# Fitting a helical minibinder to a nematode nuclear receptor domain

A surface that mixes oily side chains with charged ones poses a double problem: a binder must cover the nonpolar parts closely without stranding a charge away from water or a partner. The site considered here, on an NR LBD domain-containing protein from the root-knot nematode Meloidogyne enterolobii, is such a surface. Everything said below about structures and binding comes from computational prediction, not measurement.

Target sequence: MPAYGFKKNTLFLNDDKMIKWIEFTFTKSVAHFNRASLTKVEFALLIAIILSKSDAKDLTPEGKELLLNESIKYTKILLRYSQQRLGLIEGAQRLDECFRLINRSIEMNIL

Starting binder: SDEEEEEELEDTDDIFDRIEDLLRNSRFDPDDPDDLERLFEIIDEVIDEVIEEEEEEEEEEEEEEEE

This is the structural model for those sequences.
Amino acid sequence: MPAYGFKKNTLFLNDDKMIKWIEFTFTKSVAHFNRASLTKVEFALLIAIILSKSDAKDLTPEGKELLLNESIKYTKILLRYSQQRLGLIEGAQRLDECFRLINRSIEMNIL
Amino acid sequence: SDEEEEEELEDTDDIFDRIEDLLRNSRFDPDDPDDLERLFEIIDEVIDEVIEEEEEEEEEEEEEEEE
């Protein structure tokens, strides 16, 4: 049982919805992200995009608009970063790969 | 190395720790747009730091090679 060492509850001592939300997202998505050989920058941006795609049904229209705008912002940053690293075409292909990882993570959270 | 943790993502752990440190002293309600905005401001800080760290490493290496 290799998971006991990671259960350090000290990271999530409070019953804050935010911390639980981040922990759930990270725990379910980490294995898929490992297979893509993501850079640290890519991980941070994918996390931001996944969080901005939260399907919280209690959000106000203002909150939904905020999430949409953040998703667009981080997507543009990820595209620029990928194209600066890999070139125009391969960077766009990398973005597509990253979005497929995001879509799988969202589908797993819905199901 | 007793678990052969090829899934270990030290970069992911580092980013997660930075976000948690910034959130540690905050109350957060994901249903509140102001709290969501604060979350993304924290995430923006982490992303900017990671990008700057990567650019600084590349810039320093190029300067040493040109000598």
């Amino acid at each position: 049982m290799p998971a006991y060492g990671f259960k350090k509850n000290t990271l999530f001592l409070n019953d804050d919805k935010m911390i639980k939300w981040i922990e759930f997202t990270f725990t379910k998505s980490v294995a898929h992200f490992n297979r893509a050989s993501l850079t640290k920058v890519e991980f941070a941006l994918l996390i931001a995009i996944i969080l901005s795609k939260s399907d919280a049904k209690d959000l106000t229209p203002e909150g939904k608009e905020l999430l949409l705008n953040e998703s667009i912002k981080y997507t543009k940053i990820l595209l620029r970063y990928s194209q600066q690293r890999l070139g125009l075409i391969e960077g766009a292909q990398r973005l597509d790969e990253c979005f497929r990882l995001i879509n799988r993570s969202i589908e797993m959270n819905i199901l | 190395s007793d678990e052969e943790e090829e899934e270990e993502l030290e970069d992911t752990d580092d980013i997660f720790d930075r976000i948690e440190d910034l959130l540690r002293n905050s109350r957060f309600d994901p249903d509140d747009p102001d709290d969501l905005e604060r979350l993304f401001e924290i995430i923006d800080e982490v992303i900017d730091e990671v990008i700057e760290e990567e650019e600084e490493e590349e810039e320093e290496e190029e300067e040493e090679e040109e000598e």

The 67-residue binder met a largely helical site with two helices joined by a loop. Each step altered the template, meaning the best design so far, and was compared with it. All changes were made in the binder.

## Step 1: p.Glu3Thr

With p.Glu3Thr, predicted affinity stayed about level. Neither glutamate nor threonine made steady contact with the target from this position early in the first helix, so removing the charge probably mattered little. The starting design remained the template.

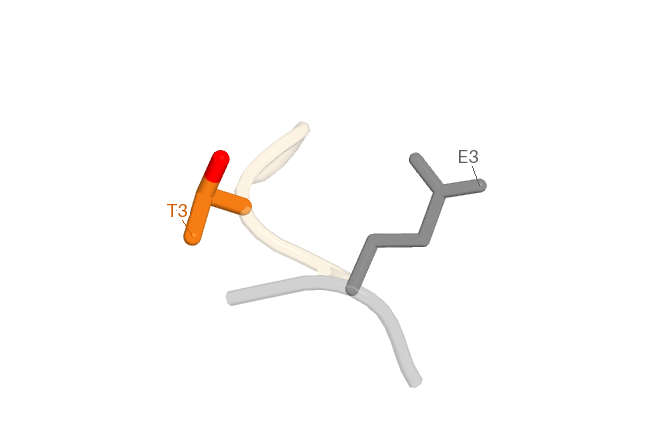
The p.Glu3Thr change, with the old binder laid onto the new pose; old side chains are gray, new ones orange and target residues blue, though none is near enough to appear here. These views use one predicted model apiece and draw its polar contacts as dashes; the description keeps to bonds found in a majority of the models.

## Step 2: p.Arg24Asp

Predicted affinity rose with p.Arg24Asp, which was carried forward. In the binder's loop, arginine had only grazed target Asn14, and aspartate had no steady partner. Reversing the charge may have suited the local electrostatics or the loop's shape, but the contacts did not explain the gain.

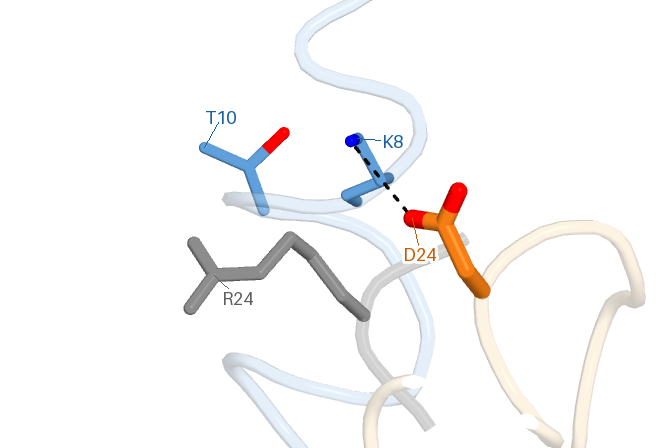
The p.Arg24Asp change with target Lys8 and Thr10.

## Step 3: p.Phe28Leu

The loop change p.Phe28Leu lowered predicted affinity and was dropped. Phenylalanine had rested against target Met18, whereas leucine merely brushed target Asp15. Binder Leu23 and Ile43 picked up contacts, but binder Ile15 lost its contact with target Lys40. The broad ring probably reached surface that the smaller leucine could not cover.

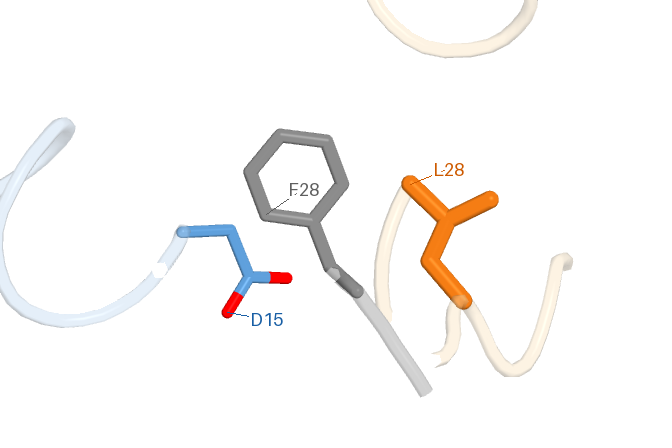
The p.Phe28Leu change with target Asp15, the old binder laid onto the new pose.

## Step 4: p.Glu54Gln

Predicted affinity fell with p.Glu54Gln, so glutamate stayed. Both side chains, in the second helix, lay against target Tyr81 and hydrogen-bonded to it. Glutamine has nearly the same shape but no charge, which suggests that the negative charge itself helped, perhaps through a stronger hydrogen bond or attraction to nearby target Arg85.

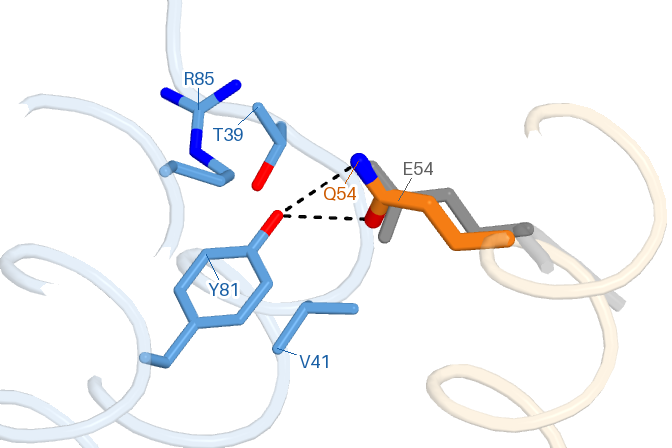
The p.Glu54Gln change with target Thr39, Val41, Tyr81 and Arg85.

## Step 5: p.Asp44Leu

After p.Asp44Leu, predicted affinity fell steeply, and the change was discarded. From the second helix, aspartate had formed a salt bridge with target Lys73 and a hydrogen bond with target Tyr74, despite the like charge of target Glu70 close by. Leucine can make neither bond, a likely reason why the variant could not be placed reliably on the target.

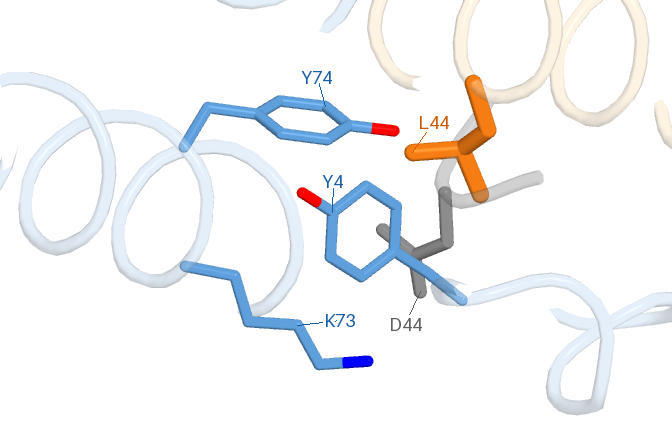
The p.Asp44Leu change with target Tyr4, Lys73 and Tyr74.

## Step 6: p.Glu37Lys

The charge reversal p.Glu37Lys left predicted affinity essentially unchanged and was not kept. Either side chain only skimmed target Leu66, although binder Pro33 gained a contact with target Glu62. This second-helix position seemed too peripheral for its charge to count.

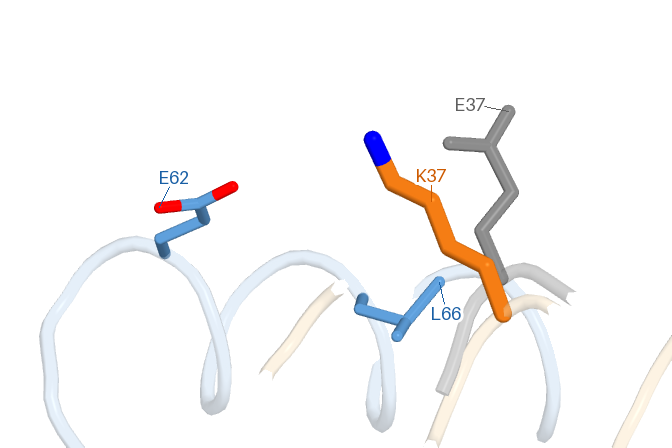
The p.Glu37Lys change with target Glu62 and Leu66.

## Step 7: p.Ile15Arg

A large fall in predicted affinity followed p.Ile15Arg, and the template stood. From the first helix, isoleucine had nestled against target Lys40, Ala44 and Ile47. With arginine, no dependable binding arrangement emerged. A long, positive side chain was probably ill suited to a mostly nonpolar patch bordered by a lysine.

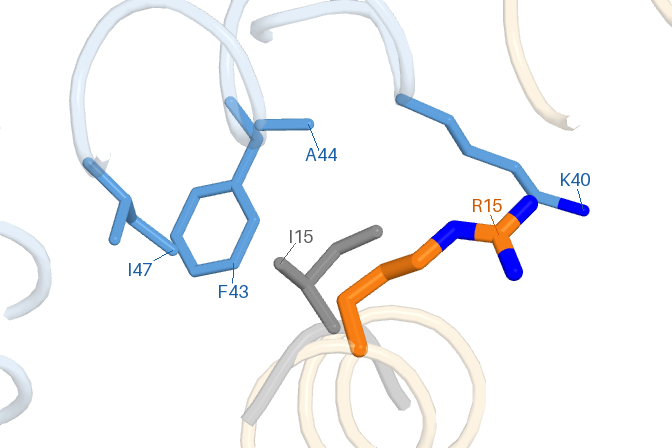
The p.Ile15Arg change with target Lys40, Phe43, Ala44 and Ile47.

## Step 8: p.Glu54Met

Predicted affinity dropped sharply with p.Glu54Met, which was set aside. The binder's placement became uncertain. Methionine removes both the charge and the oxygens with which glutamate had hydrogen-bonded to target Tyr81. Glutamine had kept that bond and cost less, so charge and hydrogen bonding may each have contributed.

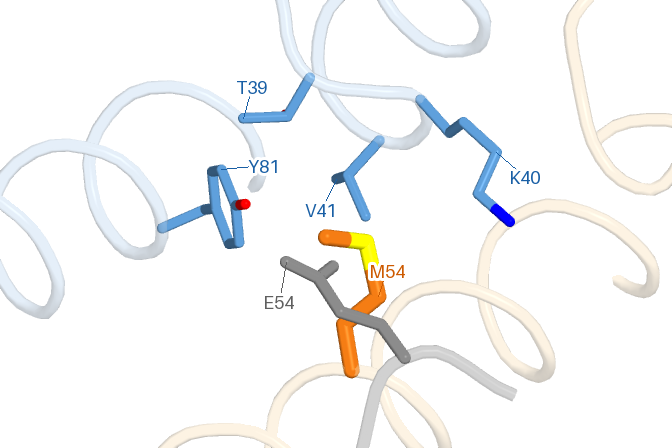
The p.Glu54Met change with target Thr39, Lys40, Val41 and Tyr81.

## Step 9: p.Leu36Phe

With p.Leu36Phe, predicted affinity fell a long way, and leucine was retained. Near the start of the second helix, it had sat against target Leu66. The phenylalanine variant gave no trustworthy complex. Both residues are hydrophobic, so the trouble was probably the size and shape of the rigid ring.

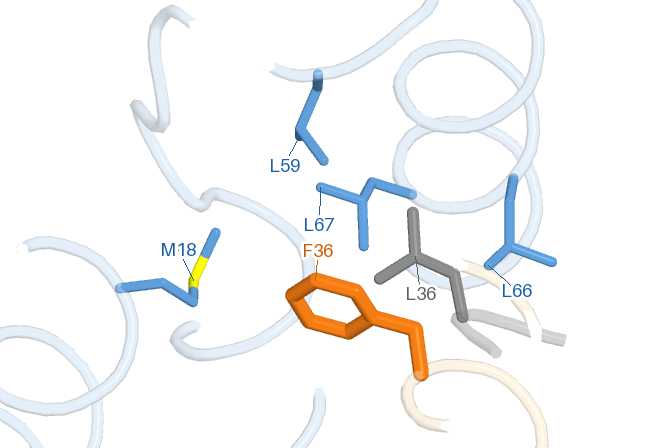
The p.Leu36Phe change with target Met18, Leu59, Leu66 and Leu67.

## Step 10: p.Asp44Ala

The change p.Asp44Ala cut predicted affinity severely and was discarded. As with leucine, the binder had no reliable placement. Alanine is too small to make crowding a likely cause, so the two results together pointed to the loss of aspartate's bonds with target Lys73 and Tyr74.

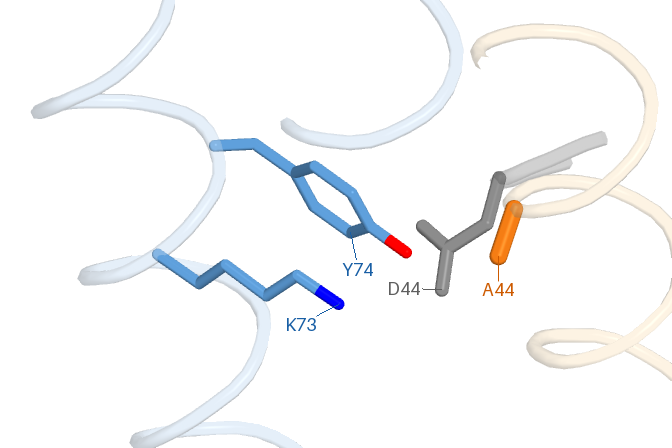
The p.Asp44Ala change with target Lys73 and Tyr74.

## Step 11: p.Glu8Arg, p.Thr12Ile and p.Ile51Met

Together, p.Glu8Arg, p.Thr12Ile and p.Ile51Met raised predicted affinity, and all three entered the template. In the first helix, Arg8 kept glutamate's contact with target Asn34, added a hydrogen bond to it and reached target Phe43. Ile12 touched target Phe26, as threonine had, and also Phe43. In the second helix, Met51 took over isoleucine's contact with target Val41.

The binder also shifted: its Glu5 met target Val30, its Leu9 met target Thr27, and its Phe16 exchanged target Phe26 for Ile19. Fuller coverage of the target's aromatic rings was a plausible benefit, but no single change could be credited.

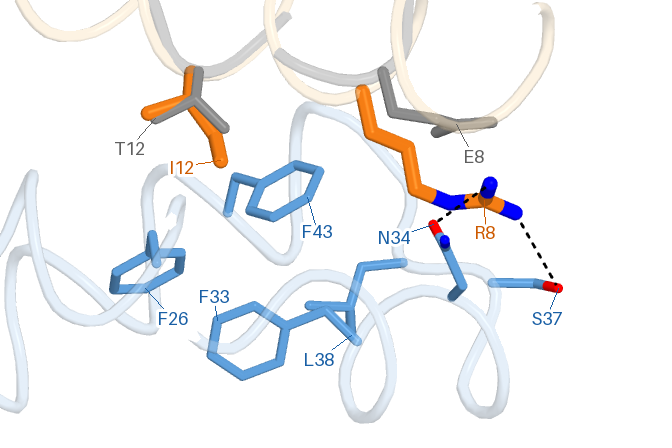
The p.Glu8Arg and p.Thr12Ile changes with target Phe26, Asn34 and Phe43 among their neighbors.

## Step 12: p.Ile15Thr, p.Asp29Ser and p.Pro30Glu

Predicted affinity plunged with p.Ile15Thr, p.Asp29Ser and p.Pro30Glu, and none was kept. The variant could not be positioned with confidence. Ile15 had lain against target Lys40, Ala44 and Ile47, whereas in the loop Asp29 had only grazed target Phe12, and Pro30 target Ala56 and Leu59. Losing nonpolar bulk at position 15 was a reasonable suspect, but the loop changes could also have been responsible.

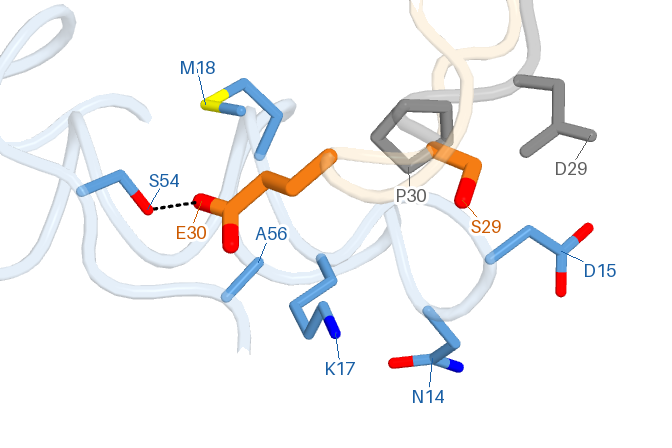
The p.Pro30Glu and p.Asp29Ser changes with target Asn14, Asp15, Lys17, Met18, Ser54 and Ala56.

## Step 13: p.Arg8Gly

Predicted affinity hardly moved with p.Arg8Gly, and the template kept arginine. Glycine gave up the hydrogen bond to target Asn34 and the contact with target Phe43, retaining only a faint touch on Asn34. Arginine's interactions therefore seemed dispensable, a reminder that a visible hydrogen bond need not add much.

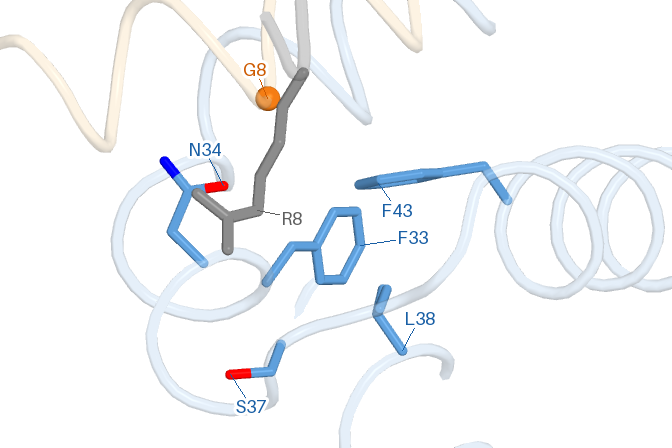
The p.Arg8Gly change with target Phe33, Asn34, Ser37, Leu38 and Phe43.

## Step 14: p.Glu54Arg

The change p.Glu54Arg brought a steep fall in predicted affinity and was dropped. Glutamate had lain against target Val41 and Tyr81, hydrogen-bonding to the latter, while arginine left the complex uncertain. Like glutamine and methionine, arginine lacks the negative charge that this spot appeared to prefer, and target Arg85 may also have repelled it.

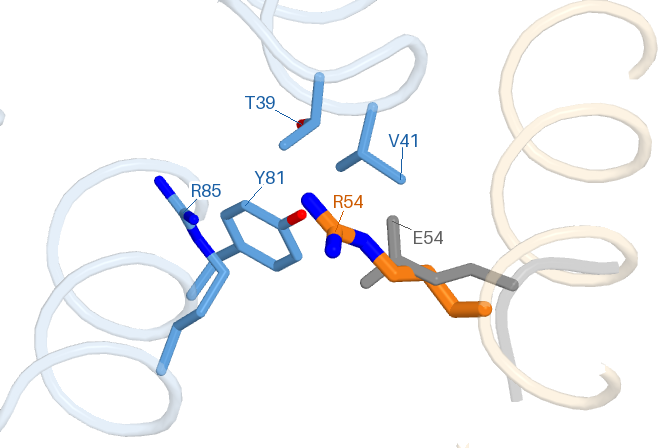
The p.Glu54Arg change with target Thr39, Val41, Tyr81 and Arg85, the variant laid onto the earlier design's pose.

## Step 15: p.Arg27Lys, p.Asp31Gly and p.Val50Ala

The combination of p.Arg27Lys, p.Asp31Gly and p.Val50Ala lowered predicted affinity and was not adopted. Loop position 27 had no steady partner before or after. Gly31 removed a like-charge pairing with target Asp58 but only brushed that loop. In the second helix, Ala50 still met target Lys40 and Val41, with less bulk than valine.

Binder Glu53 gained a salt bridge to target Lys40, while binder Asp11 lost target Phe43. A floppier loop or thinner packing might have outweighed the better charge pairing, but the effects could not be separated.

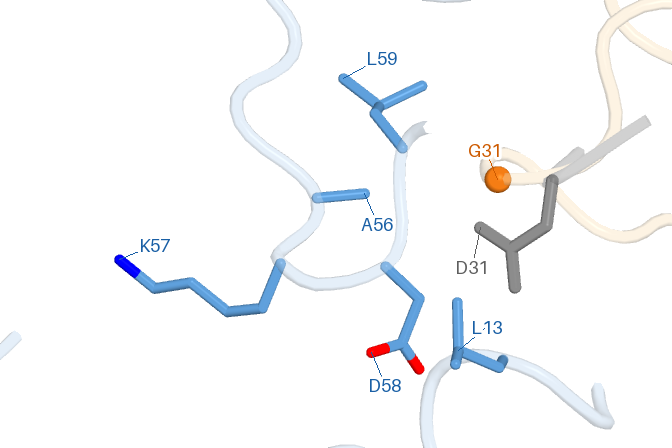
The p.Asp31Gly change with target Leu13, Ala56, Lys57, Asp58 and Leu59.

## Step 16: p.Phe40Tyr

Predicted affinity fell heavily with p.Phe40Tyr, so phenylalanine stayed. From the second helix, its ring had fitted among target Leu51, Ser52, Leu67, Glu70 and Tyr74, while its backbone hydrogen-bonded to Tyr74. Tyrosine adds only a hydroxyl, yet no convincing complex formed in the prediction. The pocket probably lacked room or a partner for that group.

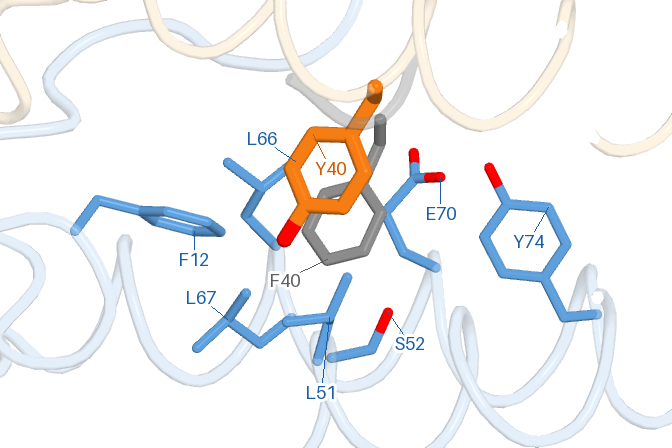
The p.Phe40Tyr change with target Leu51, Ser52, Leu67, Glu70 and Tyr74 among its neighbors.

## Step 17: p.Pro30Leu

With p.Pro30Leu, predicted affinity rose substantially, and the variant became the template. Proline had scarcely reached target Ala56 and Leu59, whereas leucine settled against target Asn14 and Met18. Along the first helix, binder Glu5 moved from target Val30 to Ala31 and Asn34, and binder Arg8 picked up Val30. Leucine probably gave the loop a hydrophobic anchor, and removing proline's backbone constraint may have helped it settle.

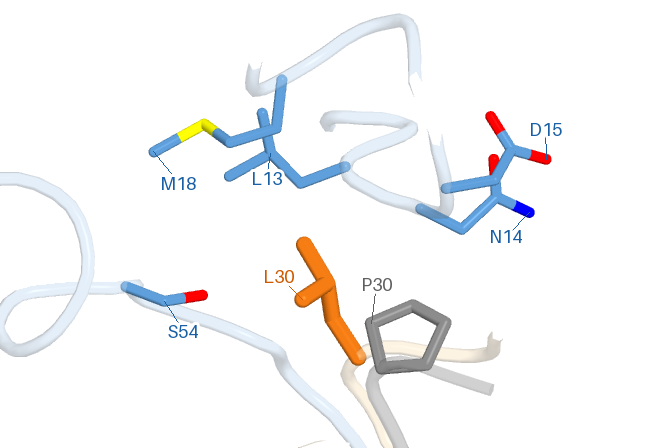
The p.Pro30Leu change with target Leu13, Asn14, Asp15, Met18 and Ser54.

## Step 18: p.Phe40Val

A large loss of predicted affinity came with p.Phe40Val, which was discarded. Valine touched target Leu66 and Glu70 but gave up the ring's contacts with target Leu51, Ser52, Leu67 and Tyr74. Binder Glu54 also lost its hydrogen bond to target Tyr81. Valine apparently underfilled a pocket that, judging from the tyrosine result, closely matched phenylalanine.

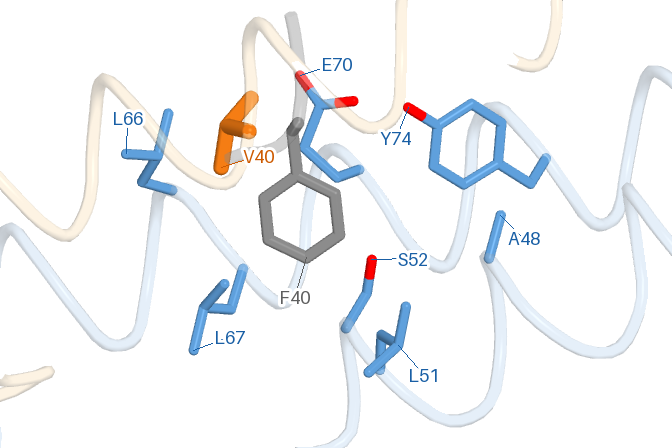
The p.Phe40Val change with target Leu51, Ser52, Leu66, Leu67, Glu70 and Tyr74 among its neighbors.

## Step 19: p.Phe16Tyr

Predicted affinity fell sharply with p.Phe16Tyr, and the template stood. In the first helix, phenylalanine had lain against target Ile19, Ile22, Glu23 and Ile47. Tyrosine lost Ile19 but hydrogen-bonded to the target backbone at Ile22 and Glu23. Binder Glu5, Arg8 and Leu9 each lost packing, suggesting that accommodating the hydroxyl disturbed the helix's fit and cost more than the new bonds returned.

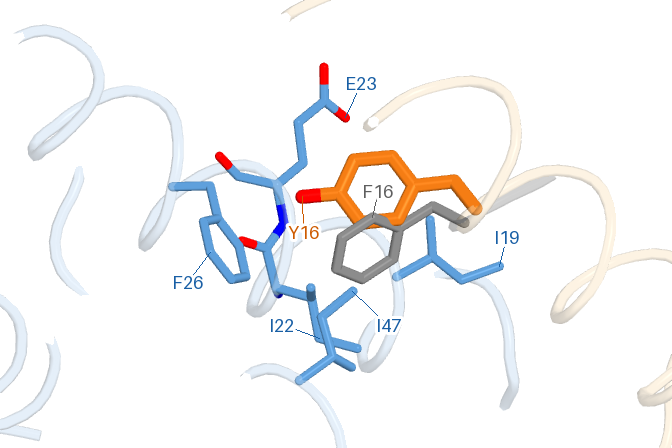
The p.Phe16Tyr change with target Ile19, Ile22, Glu23, Phe26 and Ile47.

## The final design

The best design came from step 17 and carried p.Glu8Arg, p.Thr12Ile, p.Arg24Asp, p.Pro30Leu and p.Ile51Met. Its predicted affinity was far above that of the starting binder, and its interface was modelled with confidence.

Final binder: SDEEEEERLEDIDDIFDRIEDLLDNSRFDLDDPDDLERLFEIIDEVIDEVMEEEEEEEEEEEEEEEE

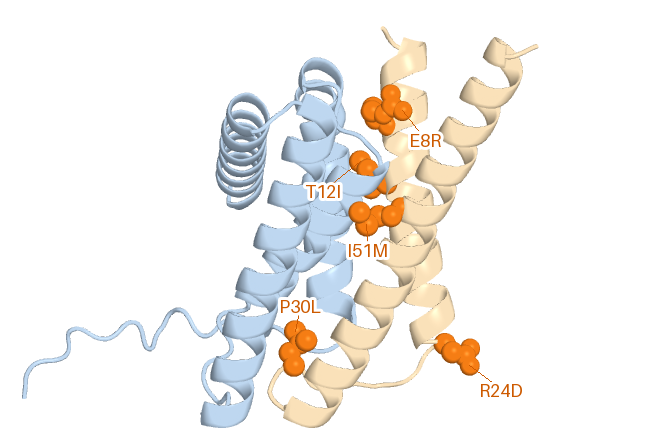
The whole final complex, with the target pale blue, the binder pale orange and the side chains that differ from the start as orange spheres.

## What this target wants from a binder

The predictions favored closely fitted nonpolar side chains at the center. These were binder Phe40 among target Leu51, Leu67 and Tyr74, Phe16 against target Ile19 and Ile22, Ile15 against target Ala44 and Ile47, and Leu36 beside target Leu66. In the binder's loop, they favored an aromatic ring at position 28 and leucine at 30, against target Met18. Binder Ile12 and Met51 belonged to a favorable combination, though neither was tested alone.

They also favored acids at binder position 44, facing target Lys73 and Tyr74, and at 54, facing target Tyr81. Aspartate was preferred to arginine at binder position 24 for unclear reasons, while positions 3, 8 and 37 tolerated the changes tried.

The predictions argued against removing the acid at binder position 44 or 54, adding a hydroxyl to Phe16 or Phe40, shrinking Phe28 or Phe40, enlarging Leu36 to a ring, or placing a positive charge at position 15.